Side-chain changes in a nanobody against a bacterial cytosolic protein

The target, a cytosolic protein from the Terrabacteria group, or possibly one domain of it: MGFLDFFVRDVETSDYPNNPKLRTHYYRSDYQKTKDTLMRYLRNKNYPIKHVDDTYGEIFVETSSFHMIFTIKKAGVLNSSVDIKVSVYNLIPAGKPFKMIQEIYTYLDKELQVVGVGPQSV

The starting binder, a nanobody (VHH) of 117 residues: QVQLAESGGGLVQPGGSLRLSCSASGGTDSITKVGWYRQAPGKQRELVASIIISRSNLTNYADSVKGRFTISRDNVEKRVYLEMNNLKPEDTAVYYCNAIVRGTQYWGQGTQVTVSS

The site on the target lies mostly on strands. It includes acidic residues (Asp10, Glu12, Asp53, Glu58, Glu62), hydrophobic ones (Phe60, Ile69), His51, His67, Lys50 and Lys85, with Arg9, Tyr56 and Tyr89 in loops. Residues are numbered sequentially along each chain, not by an antibody scheme. Every structure and every effect on binding described here comes from computation, not from experiment. Each candidate is made from the best design so far, called the baseline, and compared with it.

1. Rank G103D against the baseline: which is predicted to bind the target more strongly? Neither; they look equivalent. The binder's Gly103, in CDR3, only grazes the target's Arg9, Asp10, Val88 and Tyr89. With aspartate there, the nanobody adopts a different pose, in which the new side chain just brushes the target's Val52. The similar outcome therefore says little about how an acid would suit the original surroundings. The baseline stays.

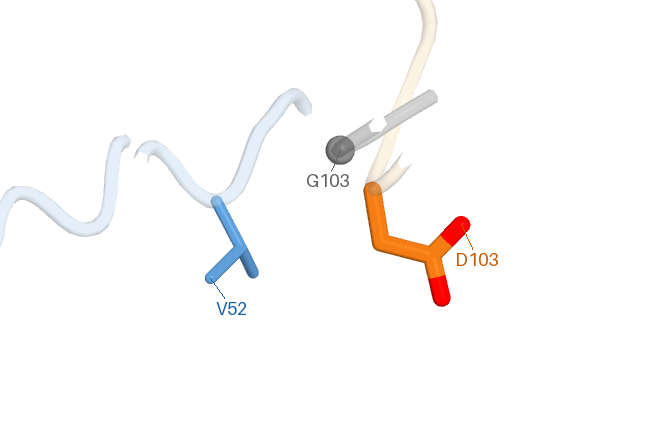
G103D near the target's Val52, with the old binder laid onto the new pose; the old side chain is gray, the new one orange and the target's residues blue. Only one of the repeated predictions is pictured each time, with dashes for its possible hydrogen bonds; some don't hold up in repeat predictions, and the text doesn't count them.

2. Predict the consequence of L58A for target engagement. Probably weaker engagement. The binder's Leu58, in CDR2, lies against the target's His51, Glu58 and Phe60. Alanine still reaches His51 and Phe60 but not Glu58, and the neighboring binder residue Thr59 loses its backbone hydrogen bond to His51. The larger side chain seems both to cover this surface and to steady the adjacent backbone. Leucine is retained.

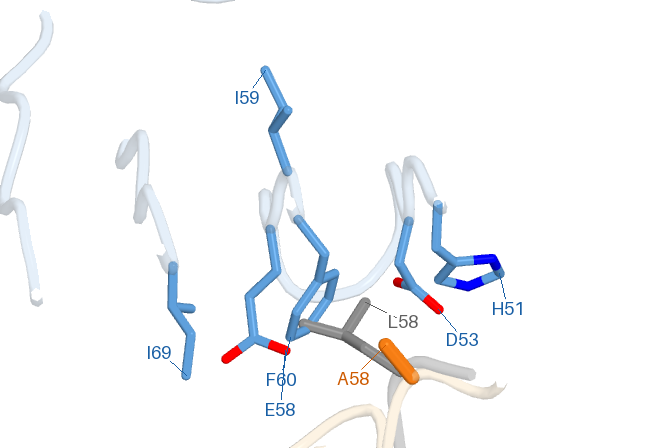
L58A beside the target's His51, Glu58, Phe60 and Ile69.

3. Is the S56N variant expected to lose affinity for the target? Yes, a great deal. The binder's Ser56, in CDR2, rests against the target's Asp53 and Tyr56, and both its backbone and side chain hydrogen-bond to the target's Glu58. The asparagine variant cannot be placed reliably on the target. Asparagine can also donate hydrogen bonds, but its longer side chain may not fit where the short hydroxyl does. The change is dropped.

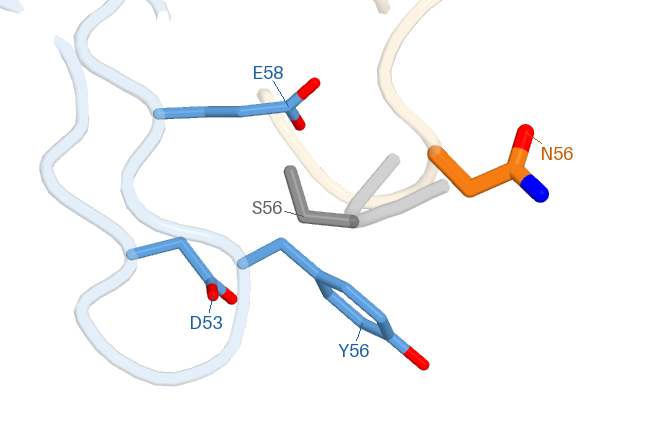
S56N laid onto the earlier design's pose, with the target's Asp53, Tyr56 and Glu58.

4. Is the I52F variant predicted to be a stronger binder? No, a much weaker one. The binder's Ile52, in CDR2, makes hydrophobic contact with the target's Phe60 and Ile69. Phenylalanine keeps Phe60 but leaves Ile69 for Glu62 and His67. The binder's Ser54 gains contact with Phe60, while its Lys33 stops packing against Glu62 and His67 and its Ser50 loses a hydrogen bond to Glu62. The ring apparently crowds out useful polar neighbors, and isoleucine stays.

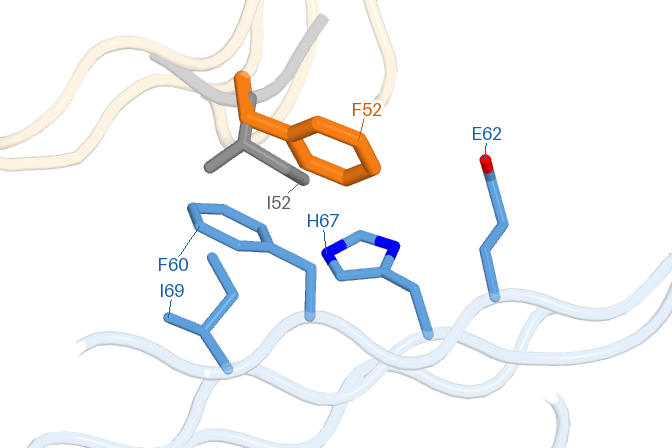
I52F among the target's Phe60, Glu62, His67 and Ile69.

5. Characterise the computed binding outcome of S50T. Severely impaired binding. The binder's Ser50, in CDR2, hydrogen-bonds to the target's Glu62. Threonine retains a hydroxyl, yet the variant has no trustworthy bound structure. The added methyl group may lack room or turn the hydroxyl away from the carboxylate. The baseline keeps serine.

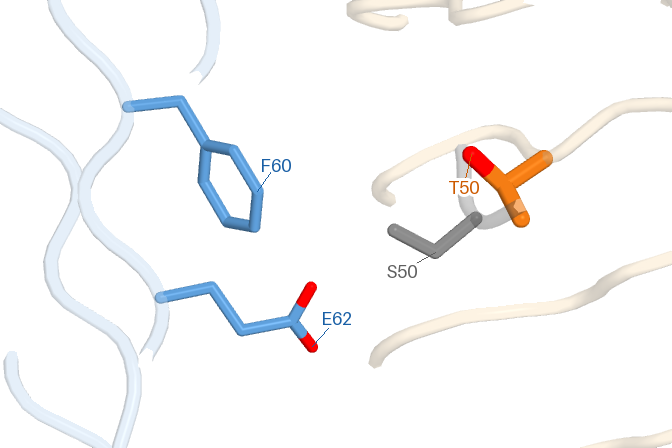
S50T near the target's Phe60 and Glu62.

6. Between K33R and the baseline, which is expected to bind more strongly? The variant appears stronger. The binder's Lys33, in CDR1, forms a salt bridge with the target's Glu62 and packs against both Glu62 and His67. Arginine keeps the salt bridge and the His67 contact but adds no new partner, so the contacts alone do not explain the gain. Its flat guanidinium group may pair with the carboxylate in a better geometry. This candidate becomes the baseline.

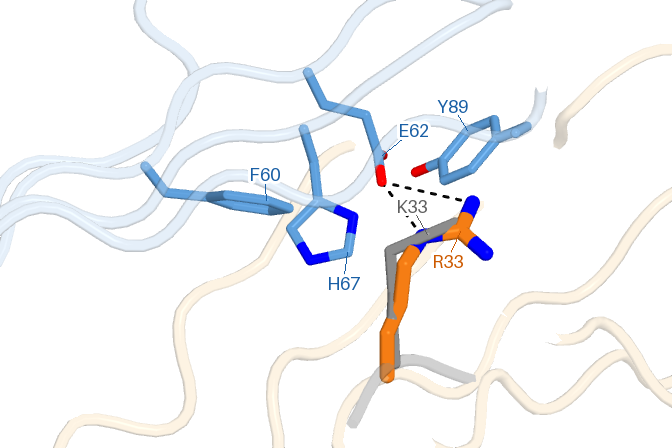
K33R with the target's Phe60, Glu62, His67 and Tyr89.

7. What is S56Y likely to do to target engagement? Probably weaken it sharply. In the new baseline, the binder's Ser56 sits against the target's Asp53 and hydrogen-bonds to both Asp53 and Glu58. With tyrosine, the modelled complex becomes unreliable. Tyrosine carries its hydroxyl at the far end of a bulky ring, presumably too far out to serve the same acids. The change is not kept.

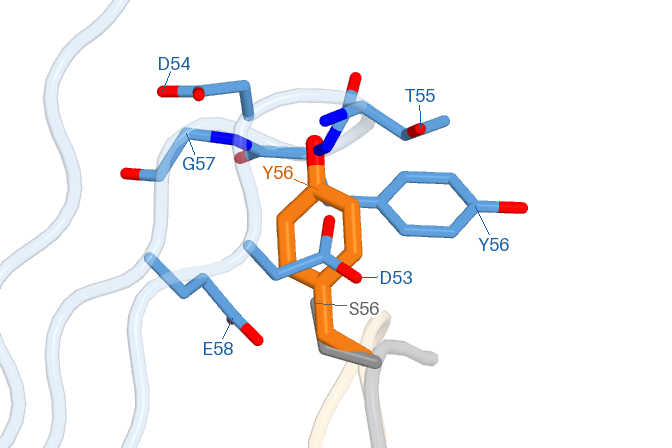
S56Y laid onto the earlier design's pose, with the target's stretch from Asp53 to Glu58.

8. Does the R55W variant lose predicted affinity? Yes, and the loss is large. The binder's Arg55, in CDR2, leans on the target's Tyr56. Tryptophan might in principle stack on that ring, but no convincing bound arrangement emerges. The change trades a flexible, positive side chain for a rigid, neutral one beside an acidic part of the target, and either shape or charge could be responsible. Arginine remains.

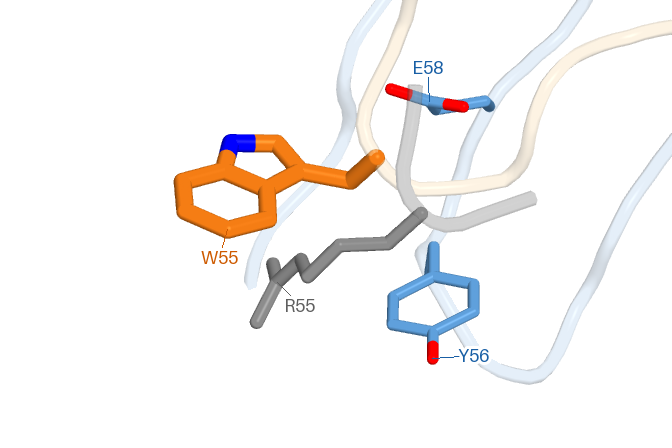
R55W near the target's Tyr56 and Glu58.

9. Should the S56V variant be expected to bind more strongly? No, far more weakly. Valine lacks the hydroxyl that the binder's Ser56 offers the target's Asp53 and Glu58, and the variant's position on the target is uncertain. Since amide, aromatic and branched hydrophobic replacements all fare badly, this spot seems to need a side chain that is both very small and able to hydrogen-bond. The baseline is unchanged.

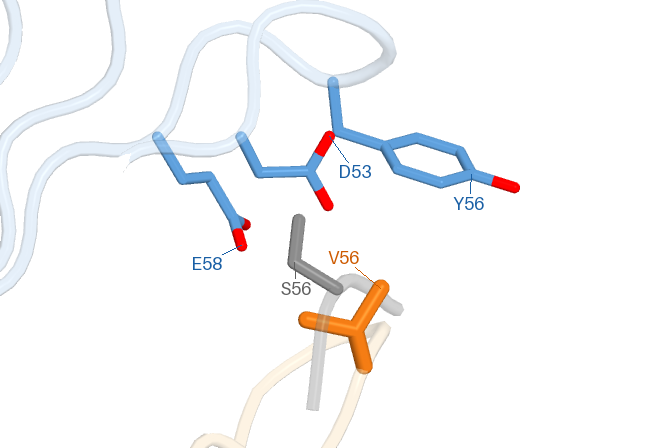
S56V beside the target's Asp53, Tyr56 and Glu58.

10. Characterise the modelled effect of S54T on binding. Greatly impaired binding. The binder's Ser54, in CDR2, hydrogen-bonds to the target's Glu58. Threonine could chemically do the same, but the variant yields no dependable complex. Branching so close to the backbone may crowd the interface or disturb the shape of the loop. Serine is kept.

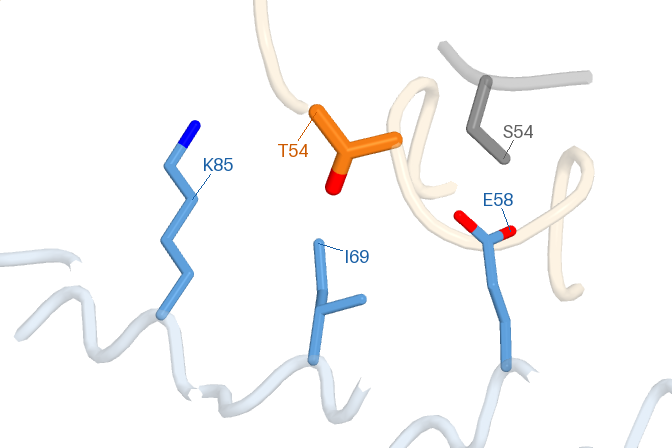
S54T laid onto the earlier design's pose, with the target's Glu58, Ile69 and Lys85.

11. Rank T32E against the baseline: which has the stronger predicted binding? The variant does. The binder's Thr32, in CDR1, scarcely reaches the target's Lys85. The longer glutamate packs against Lys85, forms a salt bridge with it and hydrogen-bonds to the target's His67, which plausibly outweighs its closeness to the like-charged Asp10. Other contacts shift too. The binder's Ser56 now rests on Tyr56 and its Arg102 on Asp10, while its Arg33 leaves His67, its Arg55 leaves Tyr56 and its Ser54 gives up the hydrogen bond to Glu58. This candidate becomes the baseline, carrying K33R+T32E.

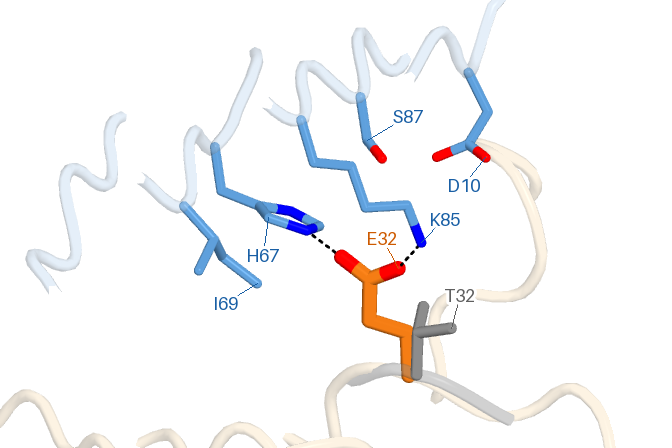
T32E with the target's Asp10, His67, Ile69, Lys85 and Ser87.

12. Predict how R55M affects target engagement. Probably much weaker engagement. In the current baseline, the binder's Arg55 forms salt bridges with the target's Glu12 and Glu58. Methionine is long and flexible but uncharged, and the variant finds no well-defined placement. Together with the tryptophan result, this suggests that positive charge matters here more than nonpolar bulk does. The change is discarded.

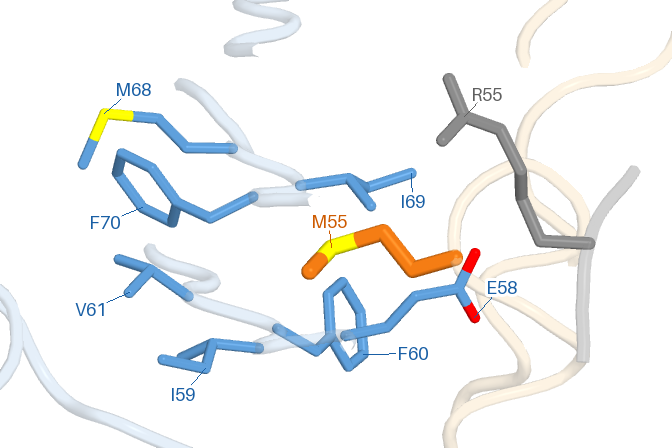
R55M laid onto the earlier design's pose, with target residues including Glu58, Phe60 and Ile69.

13. Is affinity predicted to fall with S50D? Yes, steeply. The binder's Ser50 still hydrogen-bonds to the target's Glu62 in the baseline, whereas the aspartate variant gives no credible complex. Aspartate would replace a hydrogen-bond donor with a negative charge facing another negative charge. Repulsion is a likely contributor, though the poor result with neutral threonine suggests that size and shape also count. Serine stays.

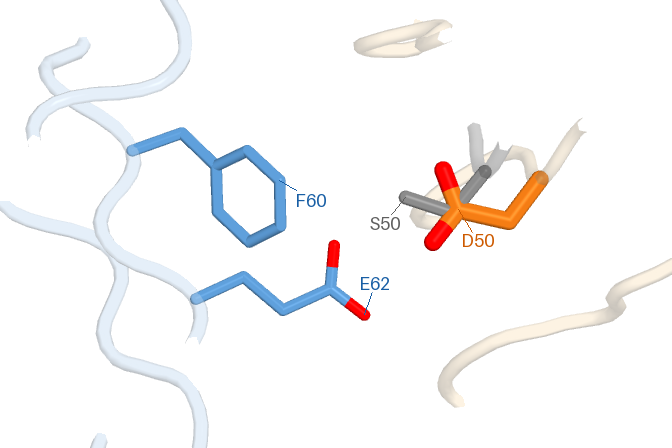
S50D near the target's Phe60 and Glu62.

14. Is the L58I variant a stronger binder in the model? No, it is far weaker. The binder's Leu58 covers the target's His51, Glu58 and Phe60, but with isoleucine the docking is too uncertain to interpret. The two residues match in size and are both hydrophobic, differing in where they branch. Given that alanine also does worse, leucine's particular shape and reach appear to matter. The baseline holds.

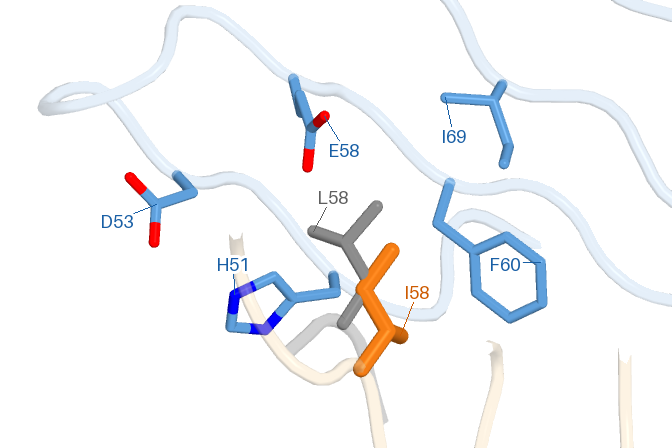
L58I among the target's His51, Asp53, Glu58, Phe60 and Ile69.

15. Characterise the predicted binding outcome of G103A. Essentially unchanged binding. The binder's Gly103 lies at the fringe of the target's Arg9, Asp10, Ser87, Val88 and Tyr89. Alanine's methyl group packs against Arg9, but this small addition brings no evident benefit. As with aspartate, the candidate ties the baseline and is not carried forward.

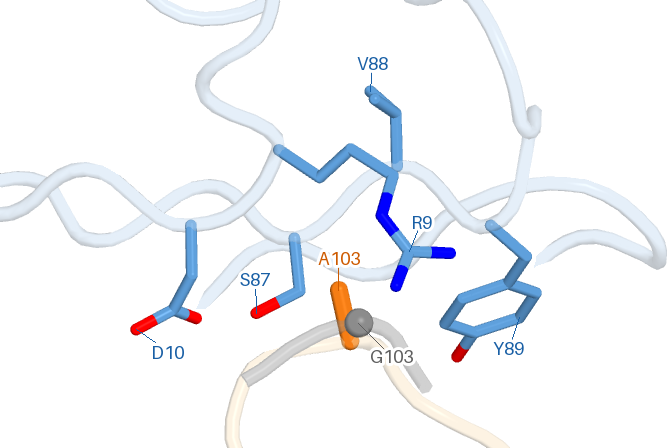
G103A near the target's Arg9, Asp10, Ser87, Val88 and Tyr89.

16. Set T104A against the baseline: which is expected to bind more strongly? Neither; they appear about equal. The binder's Thr104, in CDR3, hydrogen-bonds to the target's Arg9, which alanine hardly touches. That bond evidently contributes little, perhaps because water can readily replace it at the rim of the interface. The baseline keeps threonine.

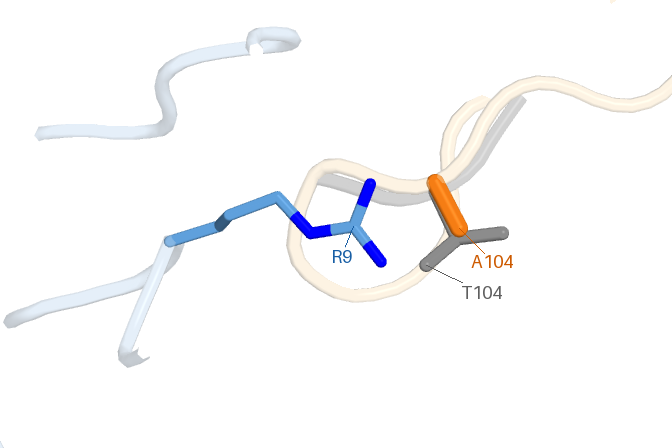
T104A beside the target's Arg9.

The best design overall carries K33R+T32E. It is predicted to bind far more strongly than the starting nanobody, and its interface is modelled with confidence. Its sequence: QVQLAESGGGLVQPGGSLRLSCSASGGTDSIERVGWYRQAPGKQRELVASIIISRSNLTNYADSVKGRFTISRDNVEKRVYLEMNNLKPEDTAVYYCNAIVRGTQYWGQGTQVTVSS

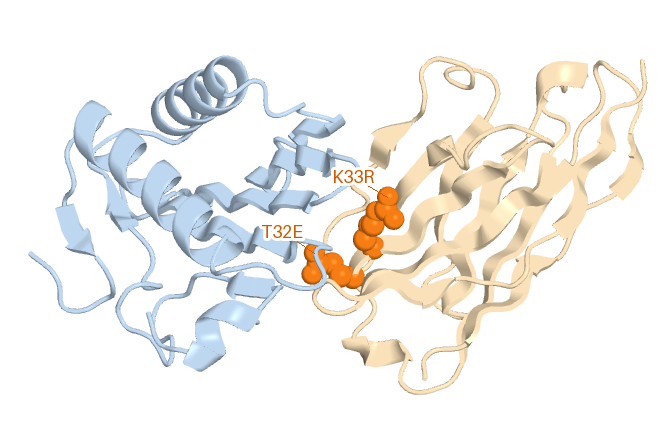
The whole final complex, with the target pale blue, the binder pale orange and the side chains that differ from the start as orange spheres.

For this target, the predictions favor a closely fitted CDR2 supported by complementary charges in CDR1. On the binder, glutamate at 32 suits the target's Lys85 and His67, arginine at 33 suits Glu62, and arginine at 55 suits Glu12 and Glu58. The hydrophobic patch around the target's Phe60 favors isoleucine at binder position 52 and leucine at 58. Small serines are preferred at 50, facing the target's Glu62, at 56, facing its Glu58, and at 54, although that last serine makes no hydrogen bond to the target in the final model. The binder's Thr59, Asn60, Ile100 and Arg102 also touch the target, but their importance is untested.

The predictions argue against enlarging or branching those serines, placing an acid opposite the target's Glu62, removing the charge at binder position 55, putting a ring at 52, and shortening or reshaping the leucine at 58. CDR3 positions 103 and 104 tolerate the changes tried, with no predicted gain.